Mutating a nanobody against a DUF6455 domain-containing protein

The target, a DUF6455 domain-containing protein from Roseobacteraceae, had the sequence: MHDLDKLKRHAALFDEMAQLQDVDLEQAMLDGHLSIPDLDDAVLRCANCKEPRACAVWQAQQSVPVIQPPAYCQNQELFTELKEG

The starting nanobody had the sequence: DVQLQESGGGSVQAGGSLTLSCTASGLPNGIYILGWYRQAPGKERELIATITFGRLTIYKDSVQGRFIITRDNTGDNTKSTVTLQMNRLKPEDTAVYYCNTEDVVFEDETWGQGTRVTVSS

Predicted structure:
Amino acid sequence: MHDLDKLKRHAALFDEMAQLQDVDLEQAMLDGHLSIPDLDDAVLRCANCKEPRACAVWQAQQSVPVIQPPAYCQNQELFTELKEG
Amino acid sequence: DVQLQESGGGSVQAGGSLTLSCTASGLPNGIYILGWYRQAPGKERELIATITFGRLTIYKDSVQGRFIITRDNTGDNTKSTVTLQMNRLKPEDTAVYYCNTEDVVFEDETWGQGTRVTVSS
Repeated sequence: MHDLDKLKRHAALFDEMAQLQDVDLEQAMLDGHLSIPDLDDAVLRCANCKEPRACAVWQAQQSVPVIQPPAYCQNQELFTELKEG
Repeated sequence: DVQLQESGGGSVQAGGSLTLSCTASGLPNGIYILGWYRQAPGKERELIATITFGRLTIYKDSVQGRFIITRDNTGDNTKSTVTLQMNRLKPEDTAVYYCNTEDVVFEDETWGQGTRVTVSS
């Protein structure tokens, strides 16, 4: 079980990564494209990422919508699905 | 500078409810988390609940289902109001509750002054 401090940080990283791609996670959930278990899995995948500091720094440098996350992102497939849906 | 102001603390009987509010202003650009921690006498400060800009929530297991954190962003990213609805309160919930913001990149935290919650048997 991941500790709460780690989970809160990865929830924030996942949320911001979605925002940077113009993916509205709340709307995706309302539309039925993202379930609560899918969201939990996404945060857990993010928590197992080997590059969390690089991710945070990269996100802080972006000022416009991005097309996709960095290659190391463990949620590439999920974000691709959400952008197509 | 980030400024946090809590309100809503007080005394209540076990089984009762309280709502805490935190107004955050001066939030910097970047990735940050808003949340509530608490500290009971003689114990370390502990995380209770956090919420992201997109309203993703994390809860401590012992408050899951009883506490609800919500967030209202007031027209720009530099201000936010965070609310903690506390239901079915227990004496072990007695603590000083602190509003917190954490910058994920720099891991810097800002704390409010705290608001006292007392739950009597």

The site was largely helical. Binder CDR2 lay along target A11, D15, Q19 and E26, while CDR1 and CDR3 reached target K8, R9, A12 and R53. Residues are numbered sequentially along each chain, without an antibody scheme. All structures and binding effects here were computed, and none was measured. Each round mutated the incumbent, the best design so far.

Round 1 changed T to I at position 52 in CDR2, a mutation predicted to be strongly affinity-lowering. Binder T52 had rested against target A11, A12 and D15 and hydrogen-bonded to D15. Isoleucine is larger and has no hydroxyl, which may explain why no reliable binding pose emerged.

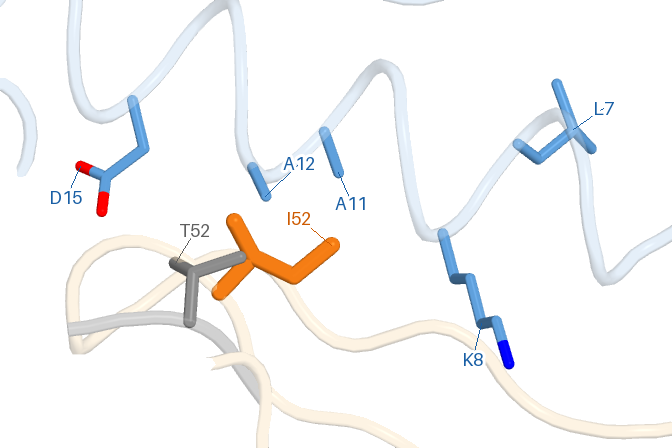
T to I at position 52, overlaid on the earlier pose near target A11, A12 and D15, with the old side chain gray, the new one orange and target residues blue. Only one of the repeated predictions is pictured each time, with dashes for its possible hydrogen bonds; a bond that most other predictions lack is treated as absent in the text.

Round 2 combined I to Y at position 33, G to N at position 54 and E to L at position 102. Predicted binding strength shrank sharply, and the pose was uncertain. Leucine could not replace the salt bridges from binder E102 to target K8 and R9, and tyrosine may have crowded the same patch, but the three effects were inseparable.

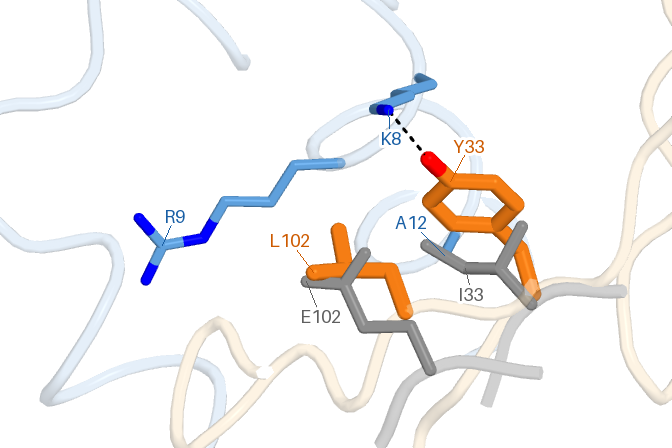
I to Y at position 33 and E to L at position 102, beside target K8, R9 and A12.

Round 3 changed F to L at position 53 and G to A at position 54. The variant was expected to associate less readily than the incumbent. Binder L53 still touched target Q19, and both new residues made backbone hydrogen bonds to D15. Binder T52 lost contact with target A12, so the loop may have shifted.

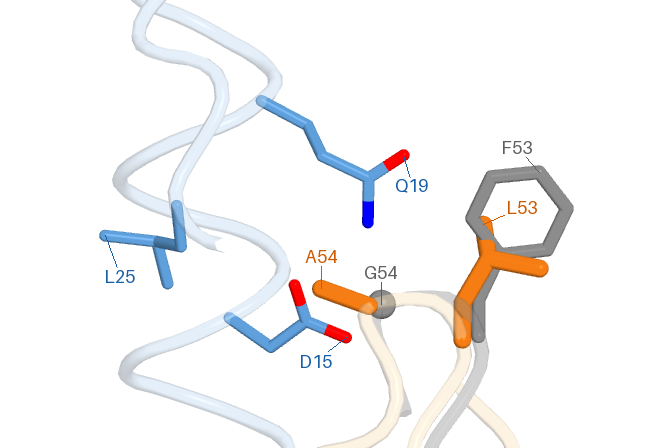
F to L at position 53 and G to A at position 54, near target D15, Q19 and L25.

Round 4 changed T to A at position 52, which was classed as lowering predicted affinity. Alanine still met target A12 and D15 but lost A11 and the hydrogen bond. With both a smaller and a larger nonpolar residue faring worse, threonine's size and hydroxyl both seemed useful.

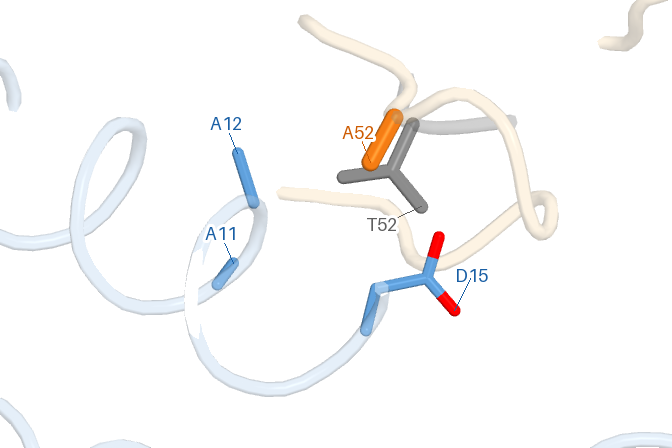
T to A at position 52, beside target A11, A12 and D15.

Round 5 changed F to R at position 53, and computed binding strength grew. Phenylalanine had merely leaned on target Q19. Arginine hydrogen-bonded to it and formed a salt bridge with target E16, apparently a better match for this polar, acidic surface. The variant became the incumbent.

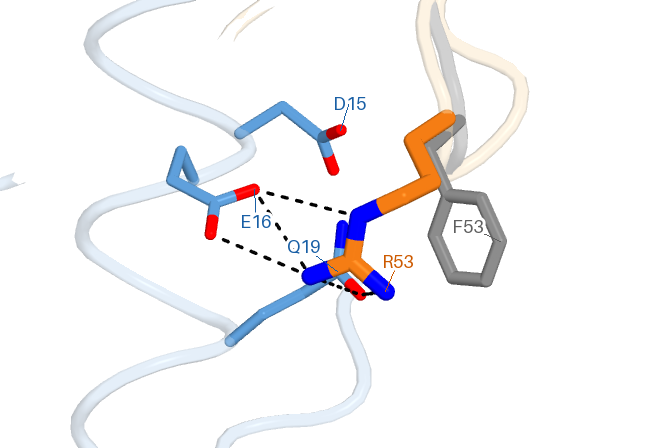
F to R at position 53, near target D15, E16 and Q19.

Round 6 combined I to V at position 33, L to T at position 56 and E to R at position 109. This variant was predicted to associate less readily. Binder V33 lost target R9, and T56 kept L39 but gave up F14, D15 and L25. Binder R109 paired with target D5 but brought positive charge close to K8, while the bridge from binder E102 to target R9 disappeared. Repulsion was a plausible, though untested, cause.

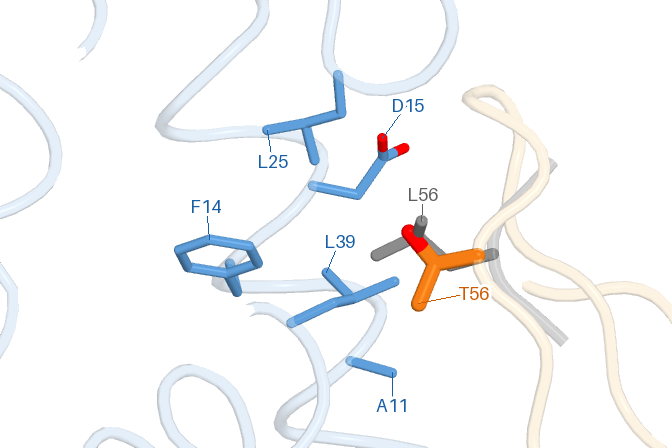
L to T at position 56, near target F14, D15, L25 and L39.

Round 7 combined R to L at position 55, L to I at position 56 and E to G at position 102. The prediction marked the set as strongly affinity-lowering. Binder I56 kept leucine's contacts, but the other mutations removed salt bridges to target E26, K8 and R9. Those losses were the likeliest explanation, although neither mutation was tried alone.

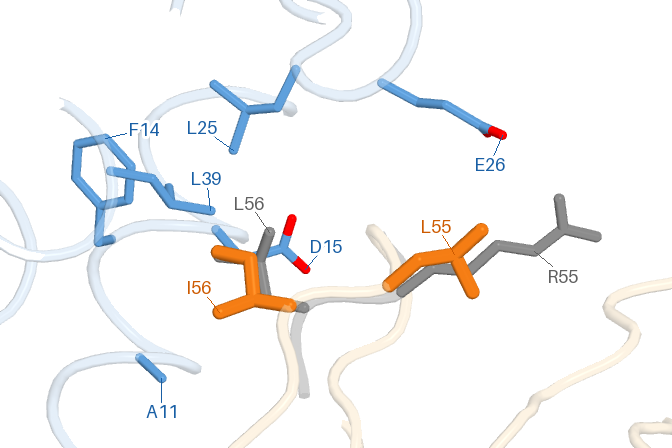
R to L at position 55 and L to I at position 56, near target F14, L25, E26 and L39.

Round 8 changed F to T at position 106 in CDR3, and modelled binding strength held about level. Neither side chain touched the target consistently, so there was presumably little to gain or lose. The incumbent stayed.

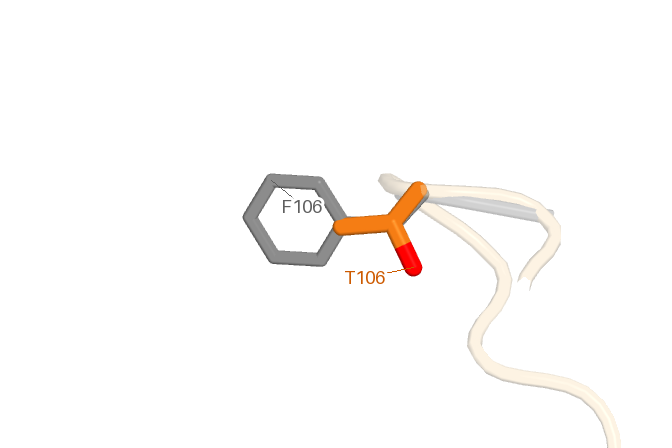
F to T at position 106, with no target residue close enough to be drawn.

Round 9 changed G to R at position 30 and L to T at position 56. The variant was expected to associate about as readily as the incumbent and was not kept. Binder position 30 made no lasting contact with either residue. Binder T56 again touched only target L39, suggesting that leucine's wider packing was dispensable.

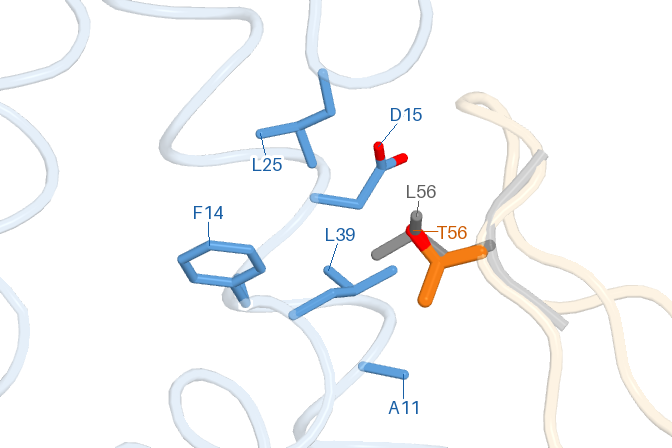
L to T at position 56, beside target F14, D15, L25 and L39.

Round 10 combined G to R at position 30, I to V at position 33 and V to L at position 104. The set was predicted to be affinity-enhancing and became the incumbent. Binder R30 had no stable partner, and V33 let go of target R9, but the longer L104 reached R9 while keeping L13. In the binder framework, Y37 gained a hydrogen bond to target D5, and L47 gained contact with D5 and K8. The domain may have seated better, though no single mutation could be credited.

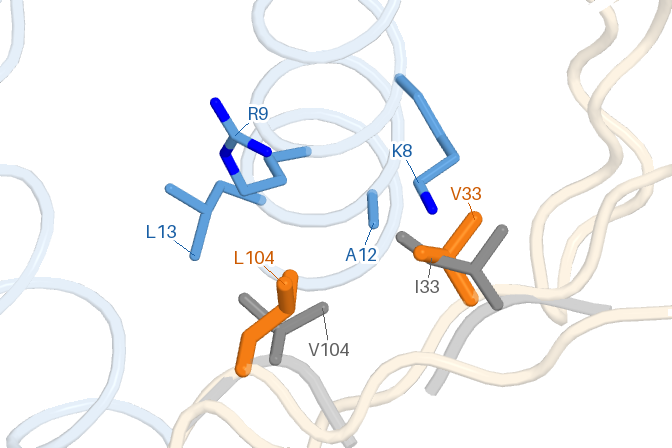
I to V at position 33 and V to L at position 104, near target K8, R9, A12 and L13.

Round 11 changed I to Y at position 31 in CDR1, and predicted binding strength shrank. Tyrosine met the same target residues, E16 and Q59, while binder E102 lost some packing against target K8. These small differences did not clearly explain the decline.

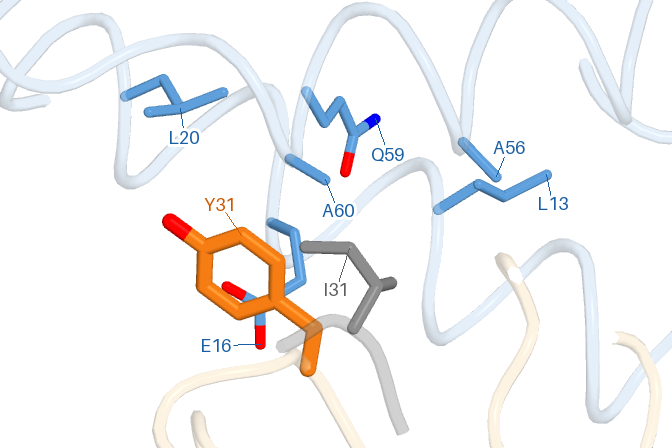
I to Y at position 31, near target E16, Q59 and A60.

Round 12 changed T to Y at position 52 and N to Q at position 100. The variant was modelled as associating far less readily. Binder Q100 preserved a hydrogen bond to target K8. Binder Y52 bonded to the K8 backbone instead of D15, and binder I31, V33 and I58 each lost a contact. The large ring may have pried the surfaces apart.

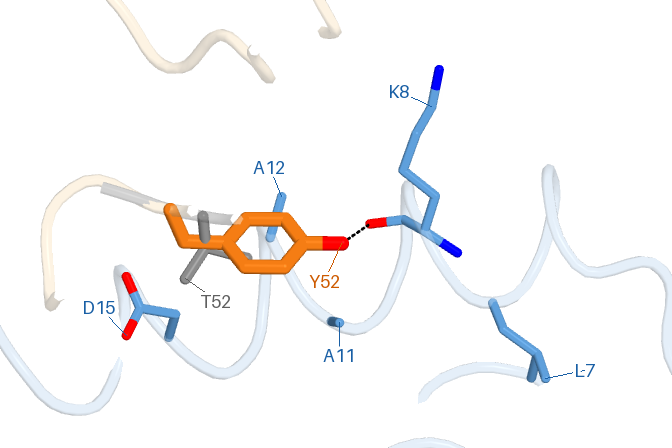
T to Y at position 52, beside target K8, A11, A12 and D15.

Round 13 changed L to T at position 56 alone, which proved roughly affinity-preserving in the prediction. Threonine lost target F14 and kept L39, while binder I31 and L104 gained backbone hydrogen bonds to target E16 and R53, respectively. The position evidently tolerated a small polar residue, but the incumbent stayed.

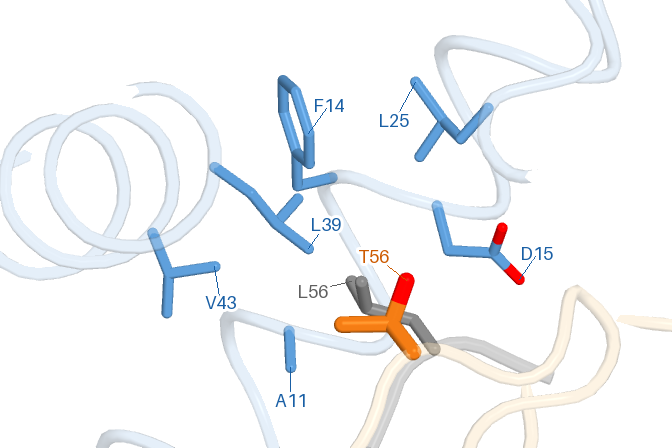
L to T at position 56, near target F14, L39 and V43.

Round 14 combined T to E at position 50, T to F at position 52 and I to W at position 58. Computed binding strength fell steeply, and no dependable pose was found. The original residues had fitted against target L4, L7, K8, A11, A12 and D15. Three larger side chains probably overfilled that space.

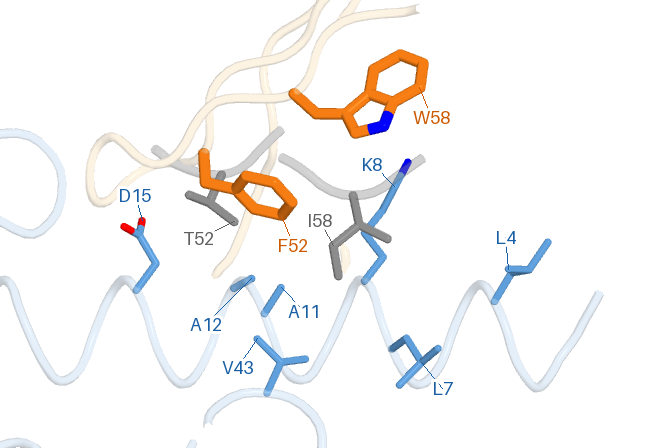
T to F at position 52 and I to W at position 58, near target L4, L7, A11 and D15.

Round 15 changed V to I at position 33 and V to F at position 105. The variant was predicted to associate less readily. Binder I33 touched the same residues as valine, whereas F105 traded target A56 for V57 and A60. The hydrogen bond from binder N100 to target K8 was lost, so the added bulk may have displaced CDR3.

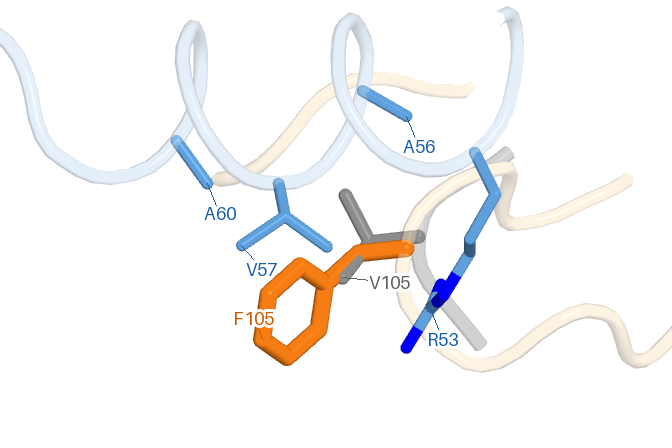
V to F at position 105, near target R53, A56, V57 and A60.

Round 16 changed T to W at position 50 and R to N at position 55, a pair computed to be strongly affinity-lowering. Tryptophan reached target L4 and L7, but binder I58 lost both, suggesting that one side chain had displaced the other. The short, neutral N55 also gave up the salt bridge to target E26. Either change could have been costly.

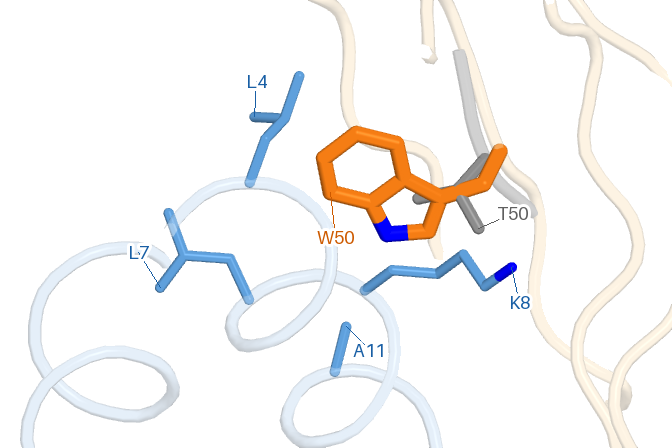
T to W at position 50, beside target L4, L7, K8 and A11.

Round 17 changed N to S at position 29 and L to T at position 56. Predicted binding strength grew, and the variant became the incumbent. Binder T56 kept target L39, binder I31 gained target A60 and a backbone hydrogen bond to E16, and binder L104 reached target A12. Since T56 alone had been neutral, S29 or the pairing probably mattered. Binder position 29 had no persistent target contact before or after, so the mechanism remained unclear.

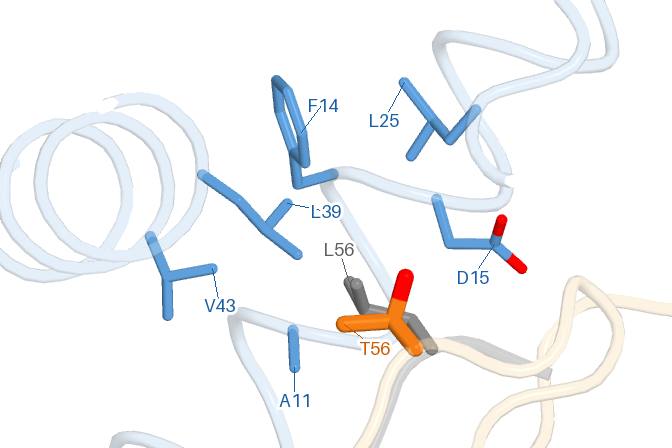
L to T at position 56, near target F14, L25, L39 and V43.

That variant was the best overall, with a confidently modelled interface and far stronger predicted binding than the start. It carried S29, R30, V33, R53, T56 and L104, in the sequence: DVQLQESGGGSVQAGGSLTLSCTASGLPSRIYVLGWYRQAPGKERELIATITRGRTTIYKDSVQGRFIITRDNTGDNTKSTVTLQMNRLKPEDTAVYYCNTEDLVFEDETWGQGTRVTVSS

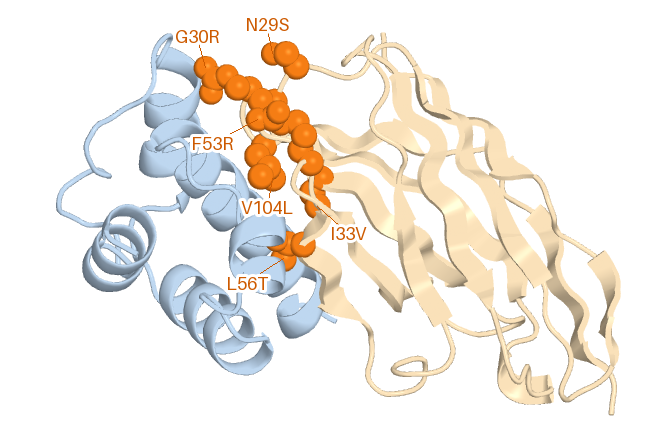
The whole final complex, with the target pale blue, the binder pale orange and the side chains that differ from the start as orange spheres.

The predictions favored a closely fitting center flanked by complementary charges. Binder position 52 suited threonine, compact enough for target A11 and A12 and able to hydrogen-bond to D15. Arginines at binder positions 53 and 55 matched target E16 and E26, with the gain at 53 shown in isolation. Binder E102 and E109 answered the basic patch of target K8 and R9, supported by hydrogen bonds from binder Y37 and N100, while binder E107 paired with target R53.

Modest aliphatic residues at binder positions 31, 33, 58, 104 and 105 supplied the packing, and position 56 accepted leucine or threonine. The predictions argued against replacing T52, stripping the charges at 55 and 102, or putting aromatic rings at 31, 33, 50, 58 or 105, although most of those warnings came from mutations made together.